# Designing a minibinder against a DUF2383 domain-containing protein

The binder covered a mostly helical surface of a DUF2383 domain-containing protein, where exposed aromatic and aliphatic side chains lay among charged ones, beside a polar loop. The binder had 86 residues and met this surface with two helices.

Target sequence: MTDMNKEAIAVLNDLIQTSKDGQEGFKTCAEDIKHPQLKSLFVQRSADCATAASELQAAVRSLGGDPETSTSVSGDLHRRWVDVKSMFTGKDEEAVLNEAERGEDHAKKAYQEAMEKITKHNLVGIRDLVERQYHGVQRNHDQVKALRNQARAS

Starting binder: NIVDFLFKALKEFVDYLEEIFERIARFAKRFLQKLYRKARGNSERALRRYRRLKRFIYSALLDMQARHIQFIRFLRRILRRLRRSQ

The structures were computed and nothing was measured, so read every effect on binding as a prediction. Each variant was made from the current lead, meaning the best design up to that point. Target residues are labelled as such, and all others belong to the binder.

## Along the target's aromatic helix

The first variant combined L17Y, K54N and L61W and was predicted to diminish binding. In the starting design, L17 on helix 1 lay against target W81, while on helix 2, K54 formed a salt bridge with target E68 and L61 grazed target V73 and L77. The variant could not be placed reliably, so crowding by the new rings and loss of the charge pair were only possible explanations.

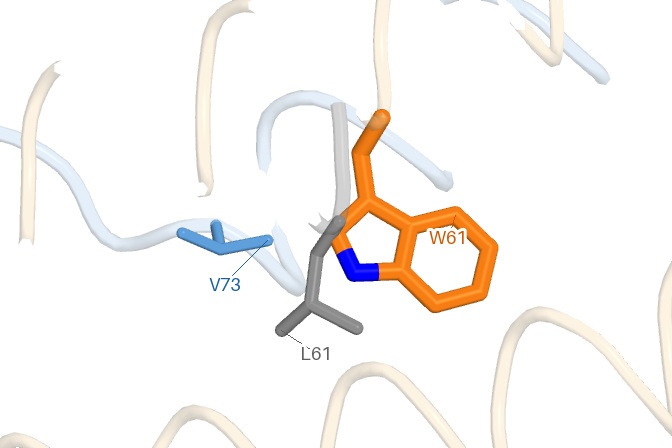
L61W near target V73, with the old side chain in gray, the new one in orange and the target in blue. Throughout, dashed lines are the polar contacts of just the one model drawn; the text goes by what most predictions agree on, which may be fewer bonds.

K11S with R73Q left predicted affinity about the same. Serine still touched target F88 from helix 1, and glutamine still touched target M87 from helix 2, suggesting that neither nonpolar neighbor needed a charged partner. E18 picked up a hydrogen bond to target H78, but the starting design remained the current lead.

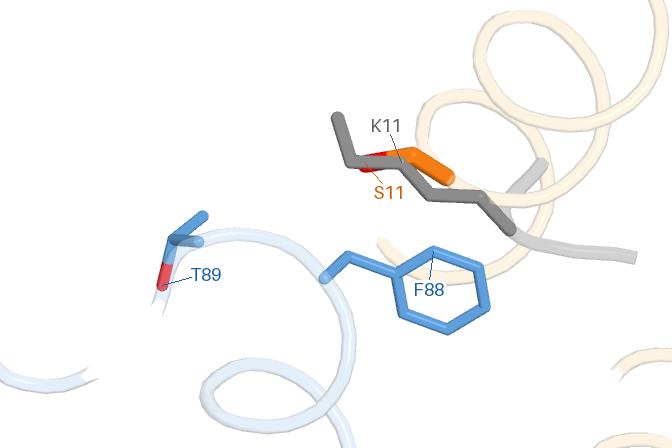
K11S beside target F88 and T89.

Together, L10V, E18Y and Q65L were expected to hurt. L10 had rested on target F88, E18 had paired with target K85, and Q65 had hydrogen-bonded to the backbone of target L77. A leucine side chain cannot make that bond, which may have mattered, but no dependable model of the new complex emerged.

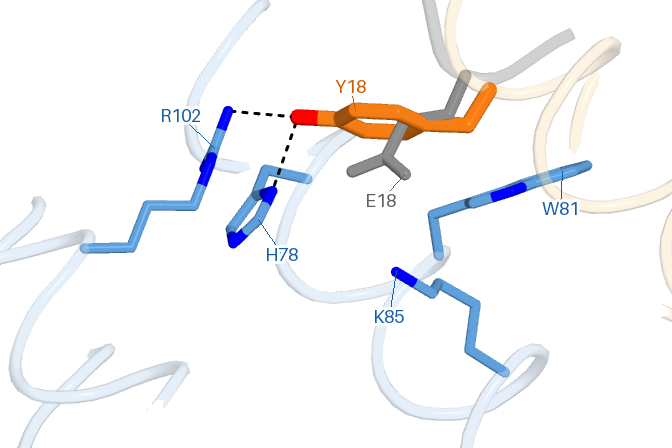
E18Y among target H78, W81, K85 and R102.

Predicted affinity rose with E22D, H68V and R73K, and this variant became the current lead. On helix 2, V68 brushed target W81, where histidine had made no lasting contact, and K73 stayed against target M87. D22 lost glutamate's faint touch on target H78, which instead hydrogen-bonded to E18. A nonpolar valine plausibly suited the tryptophan ring, though its contribution was not isolated.

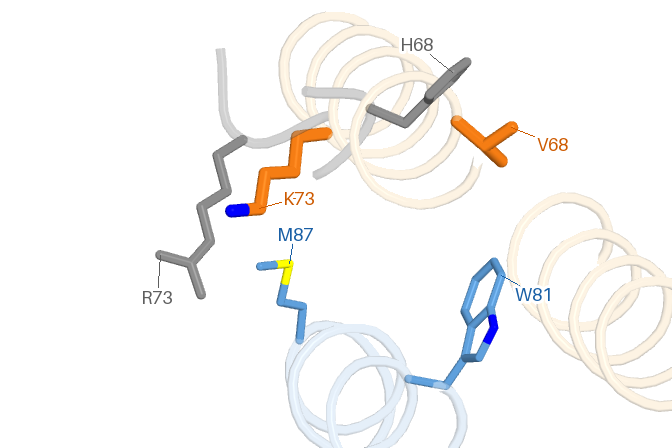
R73K and H68V with target W81 and M87.

The combination of F7M, E18R, Y58Q and A66L was predicted to destabilize the complex. F7 and Y58 had leaned on target F88 and V73, respectively, and A66 had just reached target R80. E18 had formed salt bridges with target K85 and R102, which could repel an arginine. The variant's placement was too uncertain to distinguish that effect from the loss of aromatic packing.

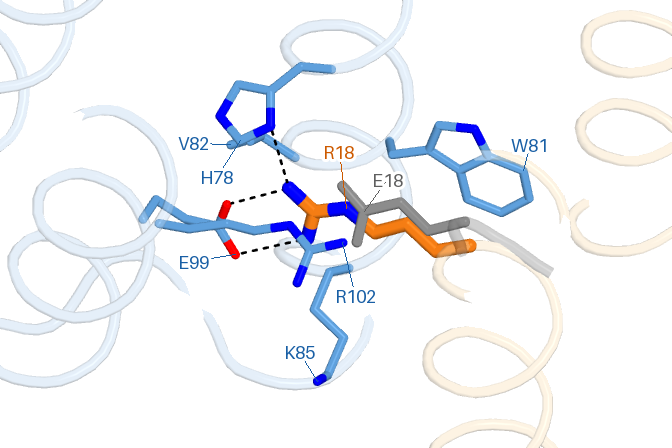
E18R surrounded by target H78, W81, K85, E99 and R102.

L17M and I72V were predicted to boost binding, and both were carried forward. Methionine preserved leucine's contact with target W81, while the shorter V72 let go of that ring but kept target F88. Meanwhile, V68 settled against target W81 and V14 reached target K85. A flexible side chain and a smaller one may have let the helices fit more closely around the tryptophan.

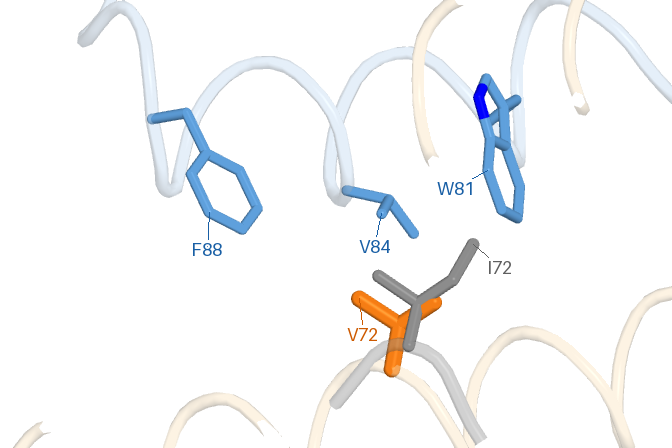
I72V next to target W81, V84 and F88.

With V14A and E18R, predicted affinity fell sharply. V14 had nestled among target W81, V84, K85 and F88, a space that alanine would fill poorly. E18R again put a positive charge where glutamate had paired with target K85 and R102. Either substitution could have been costly, and the modelling gave no trustworthy arrangement to inspect.

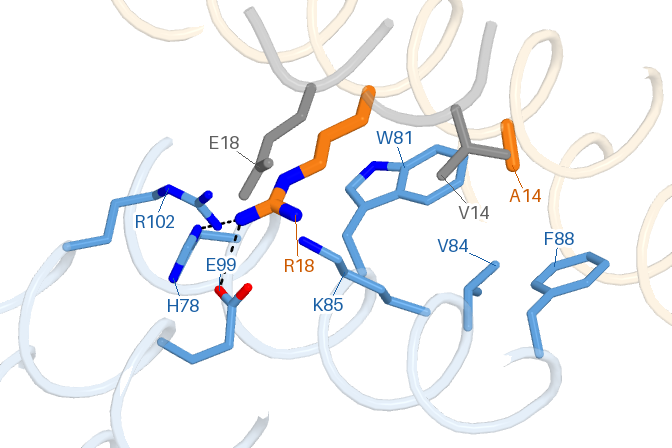
E18R and V14A facing target W81, V84, K85, F88 and R102.

## Around the target's loop and its neighboring helices

F21I, D22Q and L61T were expected to reduce affinity greatly. I21 still met target W81 and added target L77, which T61 also continued to touch. Q22 exchanged aspartate's salt bridge with target R102 for hydrogen bonds to target S74. Elsewhere, V14 parted from target K85 and R37 from target E7. Smaller side chains at 21 and 61 may have shifted the binder in a way the new bonds could not repay.

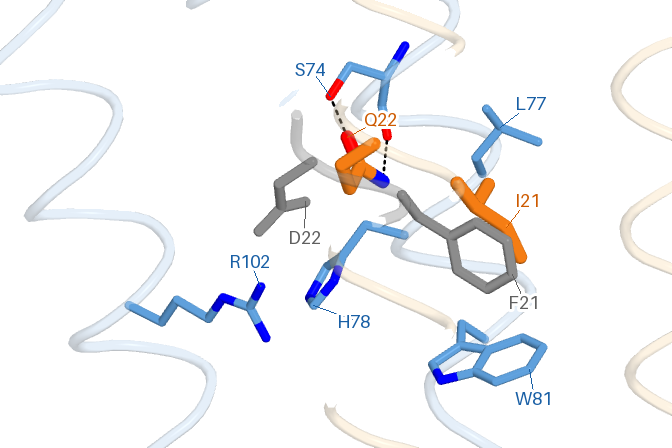
D22Q and F21I near target S74, L77, H78, W81 and R102.

A25G, Y36R and L47I were predicted to stabilize the complex substantially, giving a new current lead. Neither Y36 nor L47 had engaged the target consistently. Now R36, late in helix 1, lay along target N13 and formed salt bridges with target D66 and E68, while I47 on helix 2 touched target D66.

Arginine's charge suited this acidic loop and plausibly helped to anchor the binder there. However, G25 also lightened the contact with target S74, and target H78 switched its hydrogen bond from E18 to D22, so the gain belonged to the whole set.

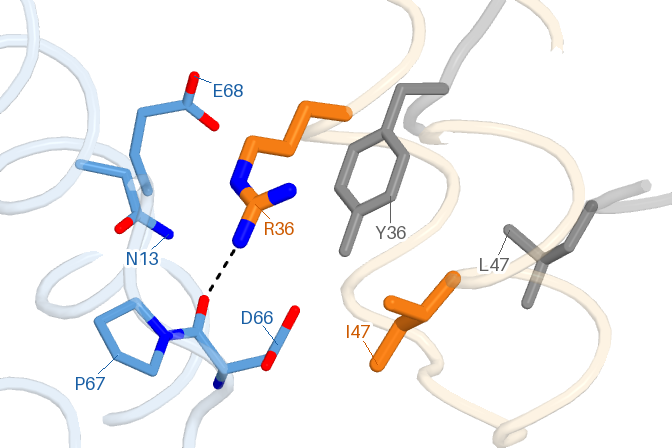
Y36R and L47I alongside target N13, D66, P67 and E68.

Adding A66D and F74Y on helix 2 made no appreciable difference to predicted binding, and neither was kept. Aspartate turned a glancing contact with target R80 into a salt bridge, while position 74 stayed off the interface and L62 slipped away from target D76. An exposed charge pair often gains little, because both partners give up favorable interactions with water.

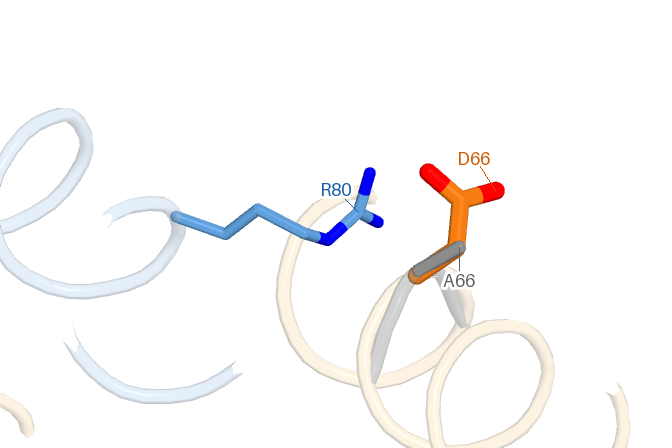
A66D opposite target R80.

The set K29D, R40I, S43G and L62I was expected to enhance affinity and became the current lead. K29 had merely rested on target S72 and S74, whereas D29 hydrogen-bonded to the backbone of target V73 and S74 and to the serine's side chain. Aspartate often suits the start of a helix, where backbone amides lack partners.

In the binder's loop, I40 traded arginine's salt bridge with target E7 for broader packing across target K6, I9 and A10. G43 remained out of contact, and I62 retained only target R80. K54 also gained a bond to the backbone of target T71, leaving several plausible sources of the improvement.

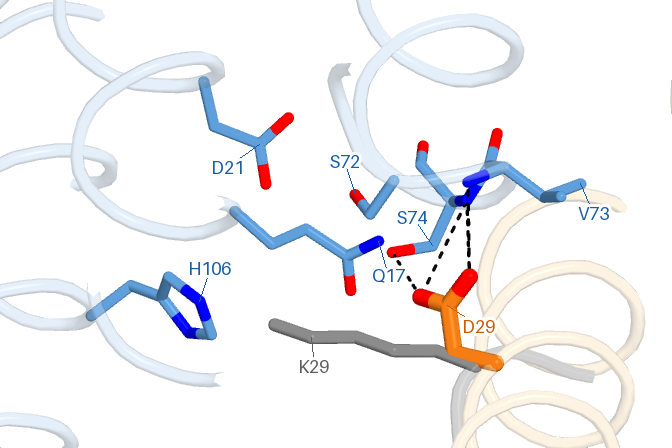
K29D with target Q17, S72, V73 and S74.

## The nonpolar patch and the charged flanks

D22S, I69L and K73R were predicted to diminish binding. Serine lost aspartate's hydrogen bond to target H78 and its salt bridge with target R102. L69 still met target W81 and V84, and R73 still met target M87, but V14 withdrew from target V84 and K85. The cost may therefore have come from disturbed packing, despite the more obvious polar losses.

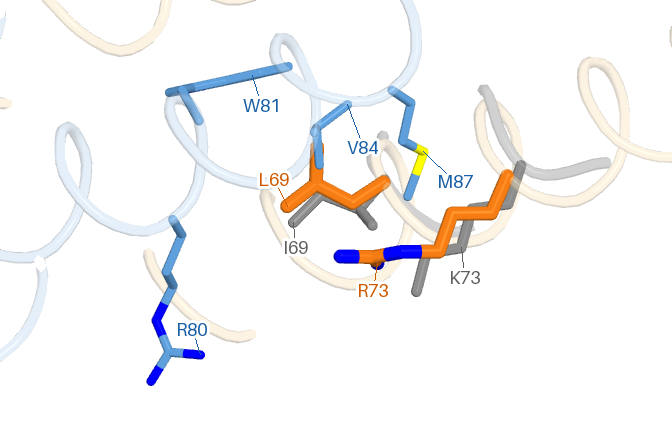
I69L and K73R against target R80, W81, V84 and M87.

For V14W, R37Q and Y50H, the predicted fall in affinity was large. Tryptophan touched the same neighbors as valine but lost the backbone hydrogen bond to target W81, and K11 left target F88, hinting that the ring was too bulky. Near the binder's loop, Q37 gave up the salt bridge with target E7, and H50 lacked tyrosine's hydrogen bond to target E68.

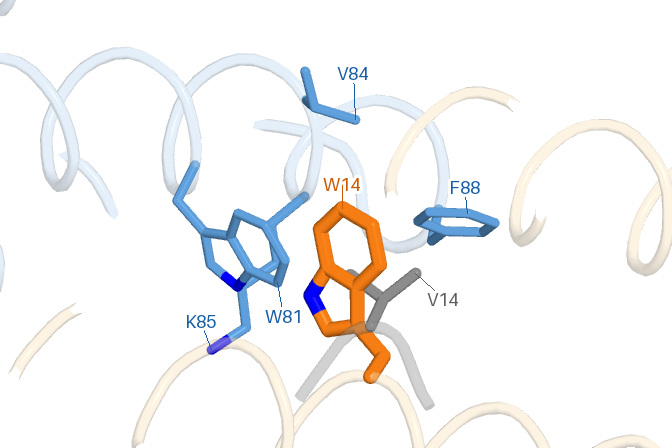
V14W amid target W81, V84, K85 and F88.

A variant carrying K11R, D22Y, R37M and L61F was expected to hurt binding. R11 stayed on target F88, but Y22 abandoned target H78 and R102 and only skimmed target S74. M37 kept target A10 without the charge to pair with target E7, and F61 moved from target L77 to target V73. Lost charge pairing and altered packing were both reasonable suspects.

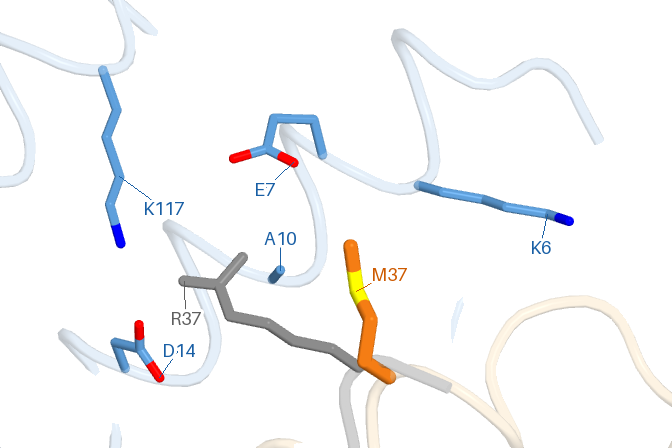
R37M near target K6, E7, A10, D14 and K117.

K11M, R36K, K54E and V68I were predicted to destabilize the complex severely. K36 kept the salt bridge with target E68 but lost arginine's reach to target N13 and D14. E54 lost lysine's hold on target E68, S70 and T71, probably because the acidic loop repelled it. M11 and I68 retained their partners, target F88 and W81, although V14 lost some of its contact with both.

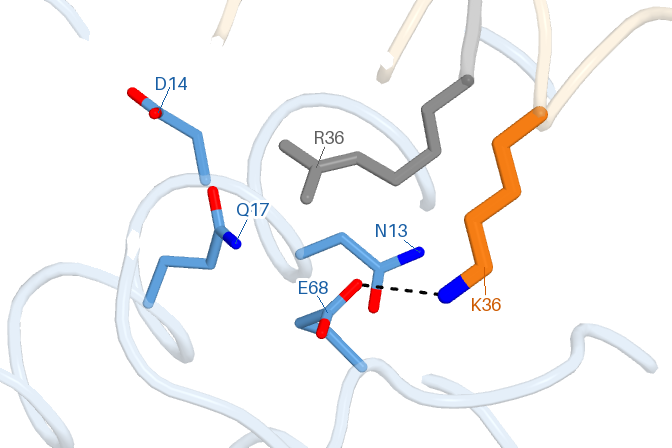
R36K beside target N13, D14, Q17 and E68.

Predicted affinity fell with E18R, R37V and I47V. R18 remained on target W81 but lost target K85, consistent with repulsion between positive charges. V37 could not pair with target E7 and scarcely reached target A10, whereas V47 still touched target D66. V14 also lost its backbone bond to target W81, so the disturbance extended beyond the substituted positions.

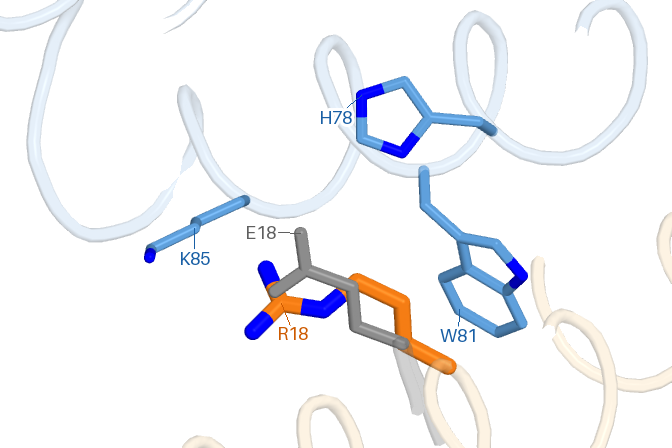
E18R with target H78, W81 and K85.

## The edge at target M87 and F88

L10G plus R76F left predicted binding essentially unchanged, and the current lead stayed. Glycine surrendered most of leucine's contact with target F88. Phenylalanine covered target M87 and F88 as arginine had, without the hydrogen bond to the backbone of target M87. This edge appeared tolerant, although opposing effects could have cancelled.

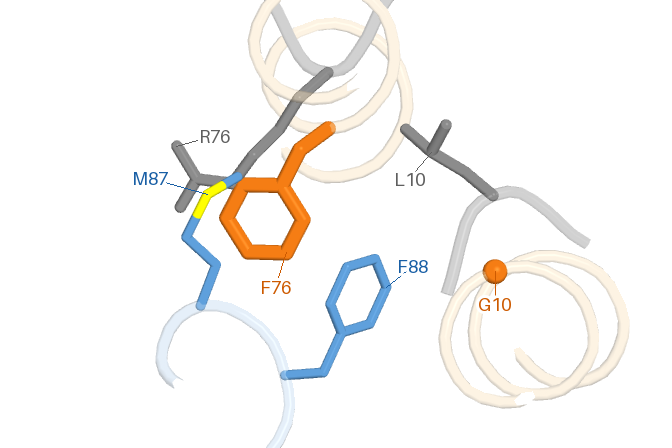
R76F and L10G around target M87 and F88.

E18G, K38A and R76Y were expected neither to help nor to hurt, and were not adopted. Y76 reproduced arginine's packing and its bond to the backbone of target M87, while position 38 stayed clear of the target. G18 lost the salt bridge with target K85, D22 released target H78 and R102, and R36 released target D14. Unless tyrosine or a new bond from R36 to target N13 compensated, those polar contacts were less important than they looked.

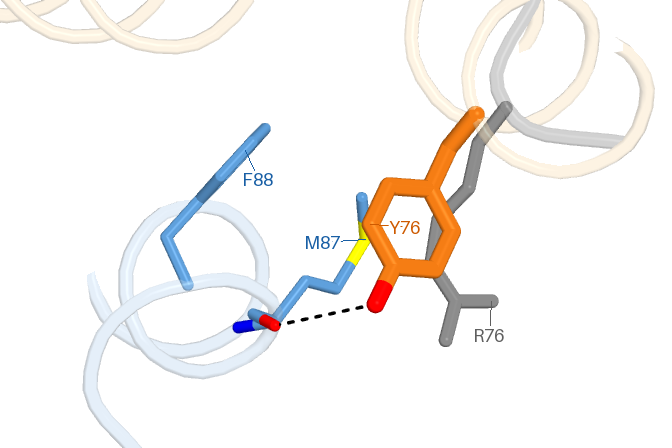
R76Y beside target M87 and F88.

## The interface as a whole

The best design overall was the variant that introduced K29D, R40I, S43G and L62I. It also inherited E22D, H68V, R73K, L17M, I72V, A25G, Y36R and L47I. Its interface was modelled with confidence, and it was predicted to bind far better than the starting design.

Final binder: NIVDFLFKALKEFVDYMEEIFDRIGRFADRFLQKLRRKAIGNGERAIRRYRRLKRFIYSALIDMQARVIQFVKFLRRILRRLRRSQ

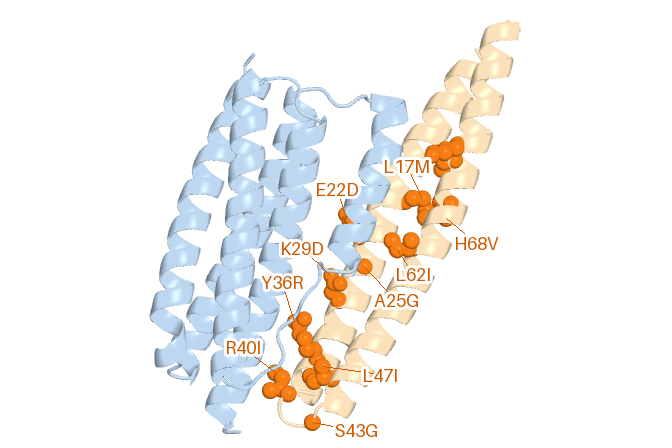
The final complex, with the target in pale blue, the binder in pale orange and side chains that differ from the start as orange spheres.

The predictions favored a closely fitted nonpolar surface around target L77, W81, V84 and F88. That meant valine at binder position 14, methionine and phenylalanine at 17 and 21, and moderately sized aliphatic residues at 61, 68, 69 and 72, with Q65 bonding to the target backbone. They also favored extending the interface, with R36 and K54 facing target E68, R37 facing target E7, D29 accepting hydrogen bonds at target V73 and S74, and I40 covering target I9 and A10. Positions 10, 11, 66, 73 and 76 looked more forgiving.

The predictions disfavored variants that shrank or enlarged V14, replaced L61 with an aromatic residue or threonine, removed the positive charge at 37 or 54, or replaced D22. At position 18, avoiding arginine seemed more important than preserving the salt bridge. Because substitutions always came in groups, these preferences were inferences, best supported where they recurred in different combinations.